# Side-chain recognition between a minibinder and an F-box protein

The target was an F-box domain-containing protein from Mesangiospermae.

Target sequence: MEECSKNICWEDLQRDALGIIFCKLSLQEILSVVPGVCKPWSEVVSGSYCWQDTDIQEWSQQSTTDQITSMVHMLLARSAGSCRRLSVSRLPNDSLFAFIADHAKSLETLEIPRSEISDSIVEDVAQRLSKVTFLDVSRCTKIGARALEAFGKNCKCLVRLRRVMHPMDLVGKVCHNDEAHAIACNMPKLCHLDLGYMFITTKAVFEIAFKCHDLKLLDMRCCWDVDDNLLREKFAGLKILGPRVYCRS

Starting minibinder sequence: MTKKEQAFEIVKKNIKRLVSKGVSLEEAIKEVLEYTEKYINDYDSEEIEFREYRNNRIYELEQL

Structure prediction before any mutation:
């Protein structure tokens, strides 16, 4: 009896199931333990299923810039263009960001907090990230309104933006109203916006809430310049968090 | 002026802003410090230096 085609079909189905299981494991387990178990498991980890949803945030916070670069190159090579979600902190330069844009054109979620990317590289490559619906550029200190405009114009399905800052990032900065304006003008489909520790005014937030008609949640905790009373009154259907971190009853 | 020193002045400014809106000084300090700490990277030397600088100068915040 010729079992070759039946065995290939069963092995292919088992590989899909293994890929789903392996996506739940830690980075160390996937890279160090799983390949050593058996040849079929090693083949699944080398394939694309495990890398469609890749979250290495915690690992990247502890890693050197050379390690981050090597890992992103390896993960995107394994995903073979099928990566839907990439979450990594501390991209060290524009070159690695451009590499991501070139090799992950199916991305829907891109979270790159604390990355050393420039307005210029975002303007150059954002059109390659057109499928992104959730973007996190928190604490990316080399970008501003230009990059946000470029993301908005090129990522037309963007529904969630996270742009949360920190006092260390604000040294020398006097105002983020230009960033708020770029968001309001270029991201009309936003449903969820996180703006922590931004130096923005009440008027700038009004512009966002007015122009982003689909906005359901605005998290502006630690945007201490904002007077939220009028905002809550004017936009009663919008859930607003902040400026105060804690609600008082 | 170092980066950590300038960031600490931003913390003081934010506390003063809350106090000007009627928040007690004690509550303003707690709120600003807690949320500021939430996003510090424990593996980043500059952020660790800022945390240490701030912790050694809590008394300055209490004088605002």
């Amino acid at each position: 009896m010729e079992e070759c085609s039946k065995n290939i079909c069963w092995e292919d189905l088992q590989r899909d199931a293994l890929g789903i299981i392996f996506c739940k494991l830690s980075l160390q387990e996937i890279l160090s333990v799983v390949p050593g178990v058996c040849k079929p498991w090693s083949e699944v980890v080398s394939g694309s299923y495990c890398w469609q949803d890749t979250d290495i945030q915690e690992w990247s916070q502890q890693s050197t810039t050379d390690q981050i670069t090597s890992m992103v190159h390896m993960l995107l090579a394994r995903s073979a263009g099928s990566c839907r979600r990439l979450s990594v902190s501390r991209l060290p330069n524009d070159s690695l960001f451009a590499f991501i844009a070139d090799h992950a054109k199916s991305l829907e979620t891109l979270e790159i907090p604390r990355s050393e990317i420039s307005d210029s590289i975002v303007e150059d490559v954002a059109q390659r990230l057109s499928k992104v619906t959730f973007l996190d550029v928190s604490r990316c200190t080399k970008i501003g309104a230009r990059a946000l405009e470029a993301f908005g114009k090129n990522c037309k399905c963007l529904v969630r933006l996270r742009r949360v800052m920190h006092p260390m990032d604000l040294v020398g900065k006097v105002c983020h109203n230009d960033e708020a304006h770029a968001i309001a003008c270029n991201m009309p489909k936003l449903c969820h916006l996180d703006l922590g520790y931004m130096f923005i005014t009440t008027k700038a937030v009004f512009e966002i809430a007015f122009k982003c008609h689909d906005l359901k949640l605005l998290d502006m905790r630690c945007c201490w310049d904002v007077d939220d009373n009028l905002l809550r009154e004017k936009f009663a259907g919008l859930k607003i968090l902040g400026p105060r971190v804690y609600c008082r009853s | 002026m170092t980066k950590k020193e300038q960031a600490f002045e931003i913390v003081k400014k934010n506390i003063k802003r809350l106090v000007s809106k009627g928040v007690s000084l004690e509550e303003a300090i707690k709120e600003v410090l807690e949320y500021t700490e939430k996003y510090i990277n424990d593996y980043d030397s500059e952020e660790i230096e800022f945390r240490e600088y701030r912790n050694n100068r809590i008394y300055e915040l209490e004088q605002l």

Every structure and binding outcome described here was predicted by computation rather than measured.

## 1. Candidate N41D

The binder's loop residue N41, which rested against target R114, was replaced by aspartate. N41D was expected to leave the stability of the complex about unchanged, so the starting design remained the running best. D41 kept the packing and added a salt bridge to R114. The attraction may have done little more than repay the cost of drawing two charges away from water.

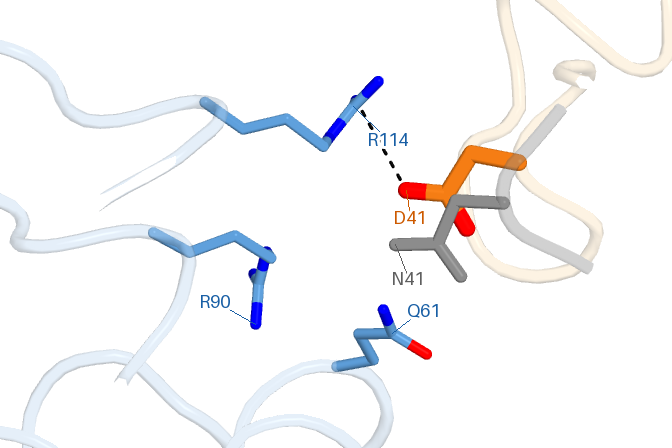
N41D beside target Q61, R90 and R114, with the old side chain in gray, the new one in orange and target residues in blue. Each close-up shows one of several predicted models, with close polar atoms joined by dashes; only those that persist from model to model count as bonds in the text.

## 2. Candidate R17H

In the binder's first helix, R17 lay against target W224 and D225 and formed a salt bridge with the latter. The R17H variant was predicted to associate more readily than the running best, and took its place.

H17 lost the salt bridge but stayed against W224 and hydrogen-bonded to its backbone, while binder K21 gave up its own bond to that backbone. Binder N41 also gained contact with target Q61. A compact ring may suit the tryptophan's surroundings better than a long, flexible cation.

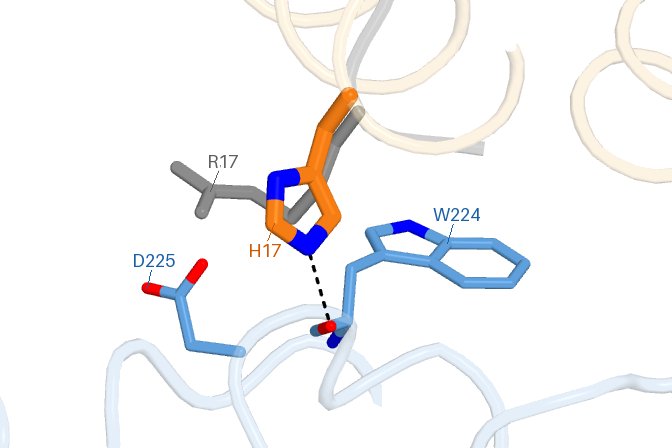
R17H shown with target W224 and D225.

## 3. Candidate Y35F

Y35F removed the hydroxyl from a tyrosine in the binder's second helix that nestled among target Y197, R221, C222 and V245. The binder bearing it was predicted to underperform the running best and was set aside. F35 kept all those neighbours except R221. Binder T36 gained packing with target Y197, while binder N41 lost target Q61. In this setting, the hydroxyl may have helped the side chain reach R221.

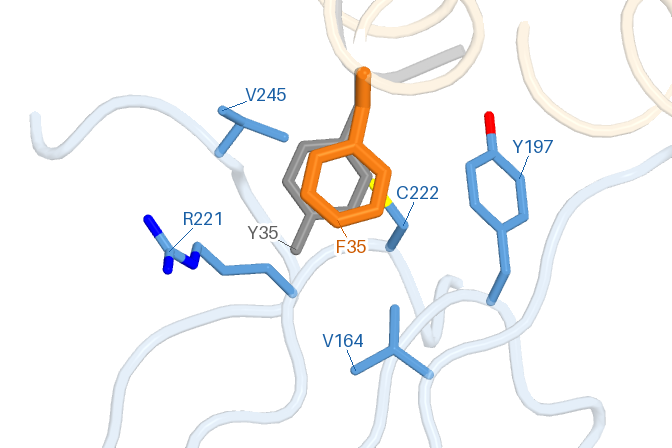
Y35F among target V164, Y197, R221, C222 and V245.

## 4. Candidate V23Q

Binder V23, in the loop after the first helix, leaned on target R244. The V23Q variant was computed to engage the target less strongly than the running best did, and was not kept. Q23 preserved the packing and even hydrogen-bonded to R244, although binder N41 parted from target Q61. Immobilizing and dehydrating a flexible amide probably cost more than the new bond returned.

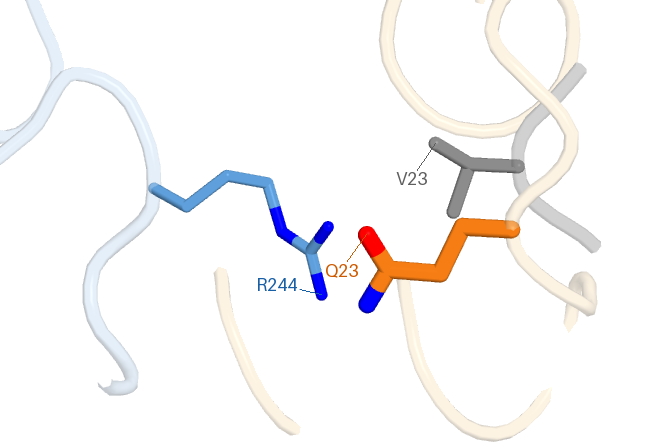
V23Q next to target R244.

## 5. Candidate T36I

T36, in the binder's second helix, touched target P167 and hydrogen-bonded through its backbone to target H166. For the T36I variant, predicted affinity held about steady, and the running best stood. I36 lay against target H166, P167 and Y197 but lacked the hydrogen bond, suggesting a roughly even exchange of polar for nonpolar contact.

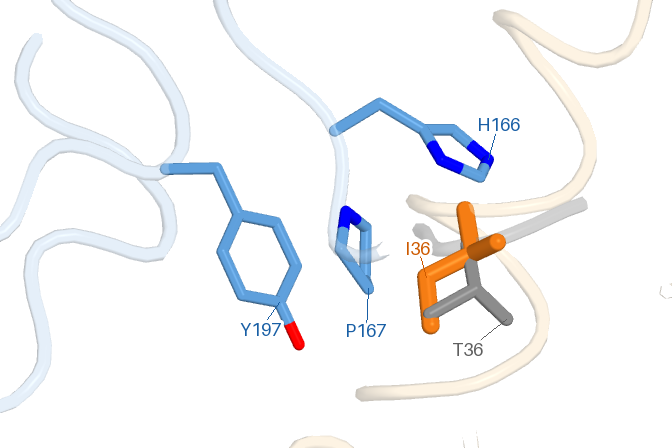
T36I with target H166, P167 and Y197.

## 6. Candidate Y39Q + N41D

Two replacements came together. Binder Y39, at the end of the second helix, touched target V164, hydrogen-bonded to R162, and used its backbone to bond to R114 and R139. Binder N41 touched target Q61. Y39Q + N41D was expected to weaken the complex and was dropped.

Q39 met target H166 but retained only the R139 bond from the old set. Binder D41 and D44 formed salt bridges with target R114, and binder I40 reached H166. Since N41D alone had been neutral in the starting design, losing the tyrosine was the likelier cause, though Y39Q was not tested separately.

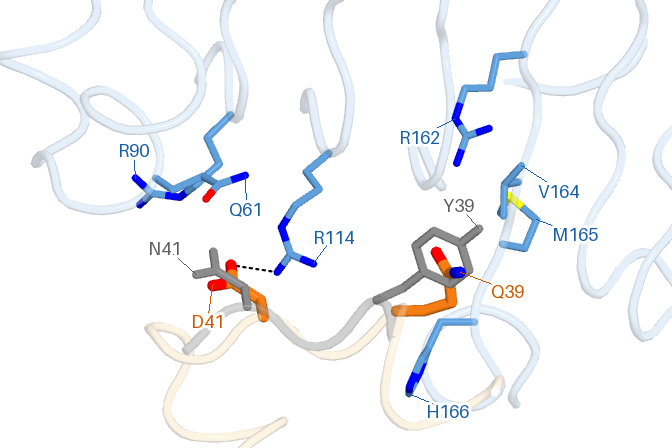
Y39Q + N41D with target Q61, R90, R114, R162, V164, M165 and H166.

## 7. Candidate H17R + Y43G

This pair restored arginine at binder position 17, where histidine had packed against and hydrogen-bonded to target W224, and removed the side chain of binder loop residue Y43 from target Q61 and Q62. The variant was predicted to associate less readily than the running best and was discarded.

R17 kept both W224 interactions and regained its salt bridge to target D225. G43 only grazed the glutamines, and binder E47 lost its salt bridge to target R114. Lost aromatic packing and a looser loop were plausible causes, but the reversal at position 17 may also have contributed.

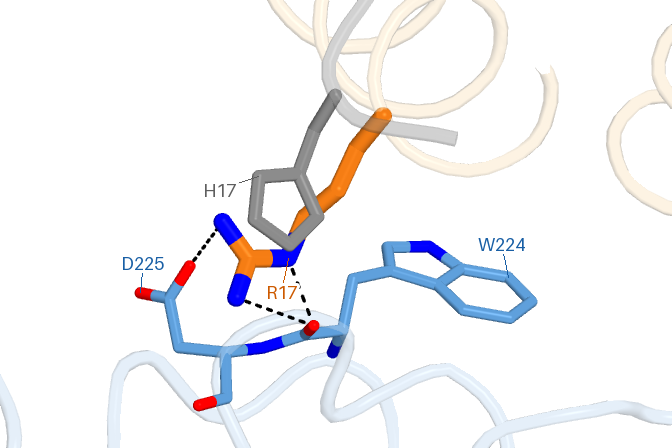
H17R beside target W224 and D225.

## 8. Candidate F50R

F50, in the binder's third helix, sat against target H166 and M168. The binder bearing F50R fell far short of the running best in the predictions and was not retained. It could not be placed reliably on the target, so its contacts were unknown. A flexible, charged side chain was presumably a poor substitute for a phenyl ring against histidine and methionine.

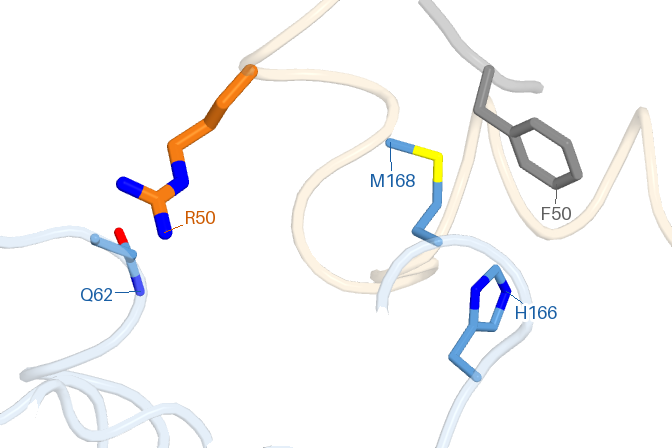
F50R laid onto the earlier design's pose, with target Q62, H166 and M168.

## 9. Candidate V11S + E31H

Binder V11, in the first helix, touched target P167. Binder E31, in the second, lay along target R244, V245 and Y246, with a salt bridge to R244 and a hydrogen bond to the V245 backbone. The V11S + E31H variant was predicted to engage the target far less strongly than the running best did, and was rejected. No dependable arrangement of the complex emerged. Lost nonpolar contact at position 11, a poorly fitting ring at 31, or both could have been responsible.

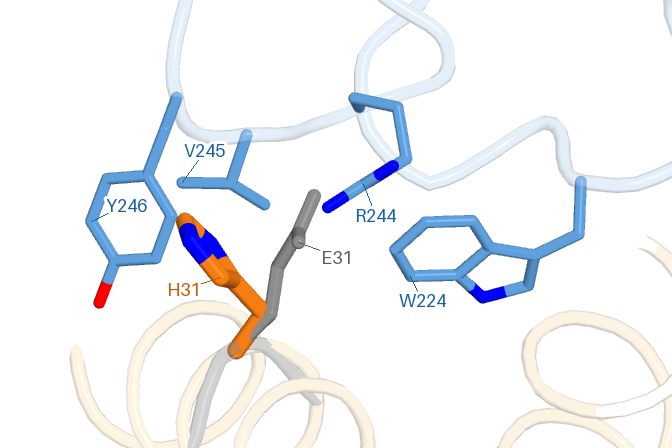
E31H superimposed on the earlier design's pose, with target W224, R244, V245 and Y246.

## 10. Candidate I40Q

The binder's loop residue I40 only brushed target R114 and H166. For the I40Q variant, predicted affinity declined, and isoleucine stayed. Q40 settled against H166, but the backbone of binder Y39 lost its hydrogen bond to R114, and binder N41 lost target Q61. The new contact may have drawn the loop away from more useful ones.

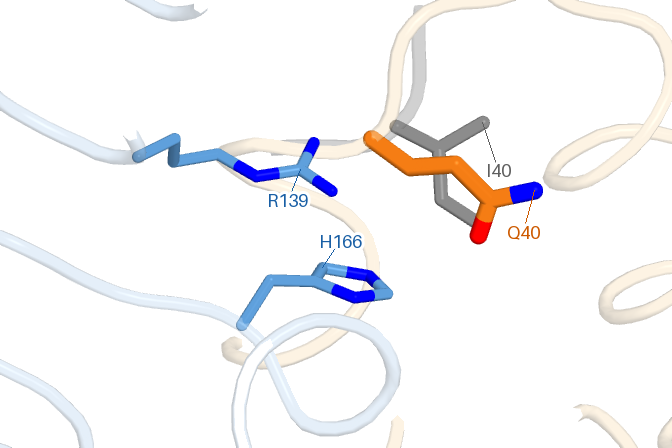
I40Q near target R139 and H166.

## 11. Candidate R54Y

R54, in the binder's third helix, had no lasting contact with the target. R54Y was expected to leave the complex about as stable as before and was not carried forward. The tyrosine found no steady partner either, which probably explained the indifference. Binder N41 again lost target Q61, suggesting that this contact alone mattered little.

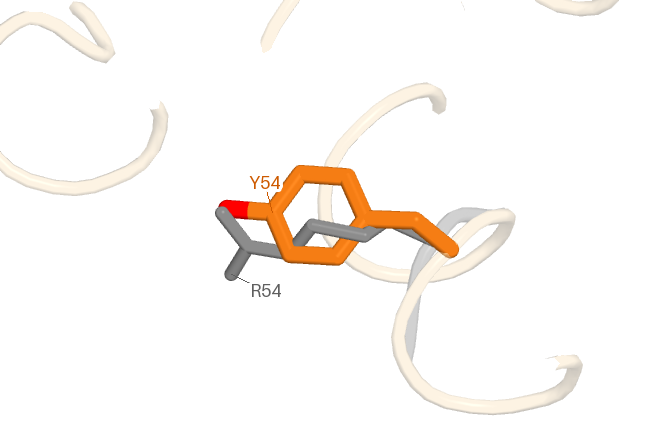
R54Y, with no target residue close enough to be drawn.

## 12. Candidate E31Q

E31Q exchanged an acid for an amide of similar size. Binder E31 had been lying against target R244, V245 and Y246, salt-bridged to the first and hydrogen-bonded to the backbone of the second. The variant was predicted to associate far more readily and became the running best, now carrying R17H + E31Q.

Q31 kept only the packing with V245. Binder E34 lost its hydrogen bond to target Y246, binder Y35 left V245, and binder L18 left target W224. In return, binder I10 reached target Y197 and W224, and binder K13 also met W224. Releasing the glutamate's polar ties may have let the first helix settle onto these aromatic residues.

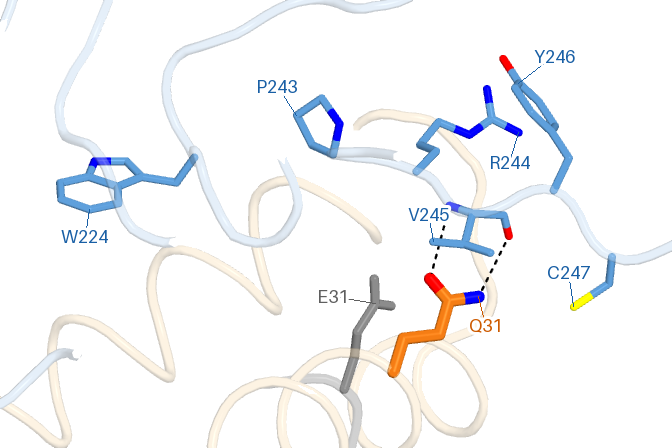
E31Q with target W224, P243, R244, V245, Y246 and C247.

## 13. Candidate K4E + V32R

Binder K4, in the first helix, scarcely reached target M168, whereas binder V32, in the second, rested on target C222. The binder bearing K4E + V32R was predicted to underperform the running best by a wide margin and was abandoned. Its placement was too uncertain to assign contacts. Forcing arginine into a valine's space seemed the likelier difficulty, but the charge reversal at position 4 could not be excluded.

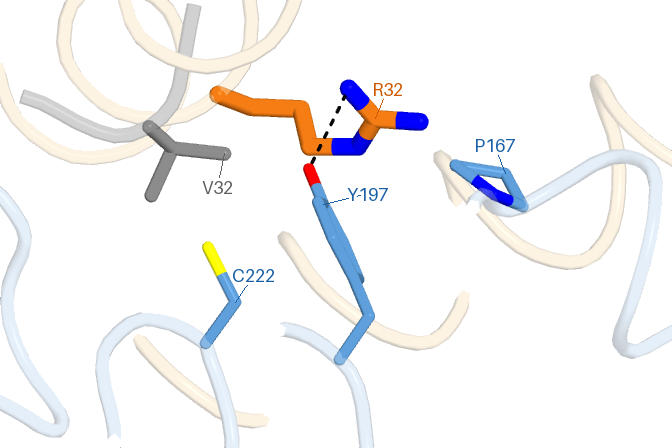
V32R with target P167, Y197 and C222.

## 14. Candidate Y35F

Y35F was tried again, with binder Y35 now surrounded by target V164, G196, Y197, R221 and C222. The variant was computed to engage the target about as strongly as the running best did, and was not adopted.

F35 kept all these neighbours, although binder N14 and N41 lost hydrogen bonds to the backbones of target W224 and Q61, respectively. Unlike in candidate 3, the ring reached R221 without a hydroxyl, which may explain why the replacement was now tolerated.

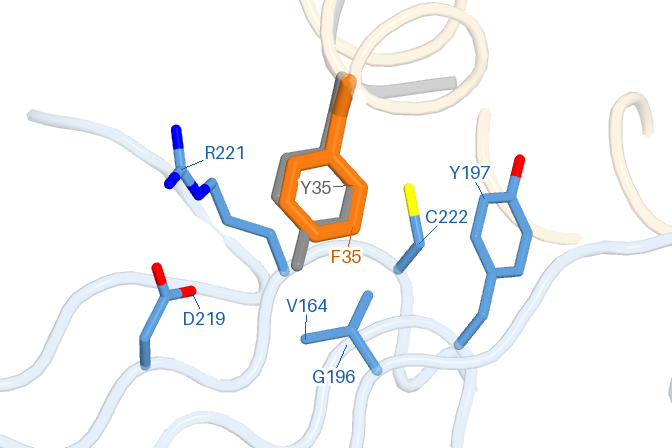
Y35F among target V164, G196, Y197, D219, R221 and C222.

## 15. Candidate F50H

F50H put a smaller, more polar ring where binder F50 met target H166 and M168. Predicted affinity declined sharply, and phenylalanine was retained. As with arginine, no reliable binding geometry was found. Together, the two replacements suggested that this site needed a hydrophobic surface and that aromatic character alone was insufficient.

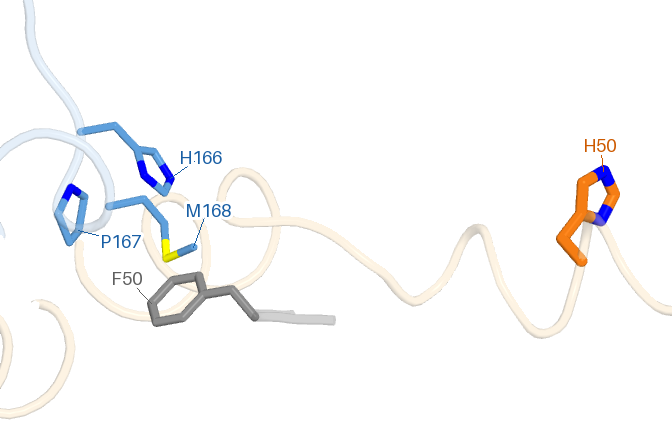
F50H laid onto the earlier design's pose, with target H166, P167 and M168.

## 16. Candidate I10V

I10V trimmed one carbon from a residue in the binder's first helix that spanned target P167, L170, Y197 and W224. It was expected to weaken the complex greatly and was not kept.

V10 reached only P167. Binder K13 lost W224, and binder N14 lost both target C222 and its bond to the W224 backbone. Meanwhile, binder L18, Q31 and Y35 touched target W224, Y246 and V245, respectively, recalling the arrangement before E31Q. Isoleucine's full reach apparently held the newer arrangement in place.

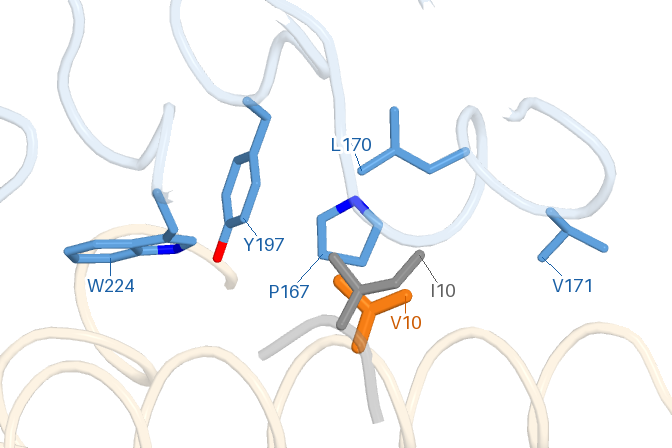
I10V with target P167, L170, V171, Y197 and W224.

## 17. Candidate Y35F + I40R

This candidate changed both binder Y35, seated among target V164, G196, Y197, R221 and C222, and binder I40, which now only skimmed target R139. It was predicted to associate more readily than the running best, and both replacements were carried forward.

F35 kept the same neighbours, and the backbone of R40 hydrogen-bonded to target R114. Binder Y43 extended to target S63 and R90, and binder E47 bonded to target H166. The hydrogen bonds lost in candidate 14 disappeared again, as did a salt bridge from binder D44 to R114. Because Y35F alone had been neutral in this background, the gain probably came from I40R, perhaps through a loop position that glutamine had not supported.

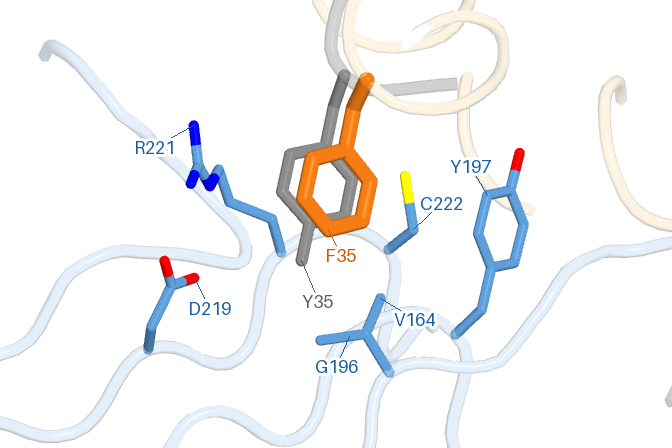
The Y35F replacement of this pair, with target V164, G196, Y197, D219, R221 and C222.

## 18. Candidate N41D

Binder N41, now next to R40, lay against target R114. The binder bearing N41D was predicted to perform like the running best, which stayed in place. D41 kept the contact and added a salt bridge to R114, as in candidate 1. Again, the cost of shedding water may have offset the attraction.

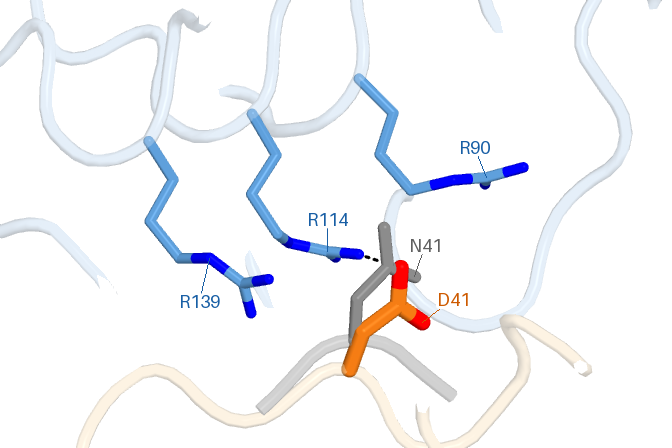
N41D beside target R90, R114 and R139.

## The resulting design and the target's preferences

The best design overall was candidate 17, which carried R17H + E31Q + Y35F + I40R. It was predicted to bind far better than the starting design, and its interface was modelled with confidence.

Final sequence: MTKKEQAFEIVKKNIKHLVSKGVSLEEAIKQVLEFTEKYRNDYDSEEIEFREYRNNRIYELEQL

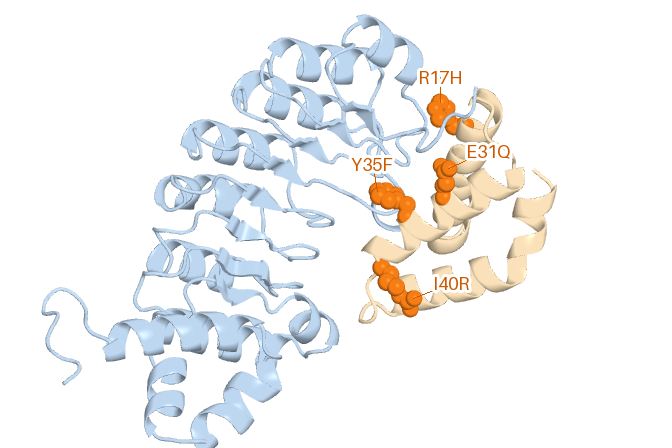
The whole final complex, with the target in pale blue, the binder in pale orange and the side chains that differ from the start as orange spheres.

Above all, the predictions favored well-fitted hydrophobic side chains: isoleucine at binder position 10, against target P167, L170, Y197 and W224, and phenylalanine at 50, against target H166 and M168. Position 35 accepted either tyrosine or phenylalanine once Q31 was present. Around this core, they favored neutral glutamine at 31, histidine at 17 beside target W224, valine at 23 beside target R244, and arginine at 40, which was tested only with F35. Binder V11, V32, Y39 and Y43 also appeared worth keeping, although each was changed only as part of a pair.

The predictions disfavored a shorter side chain at 10, a polar or charged one at 50, and glutamine at 23 or 40, and they gave no clear reward for an added salt bridge at 41. What they favored for this target was close nonpolar packing, with polar residues that allowed it to form.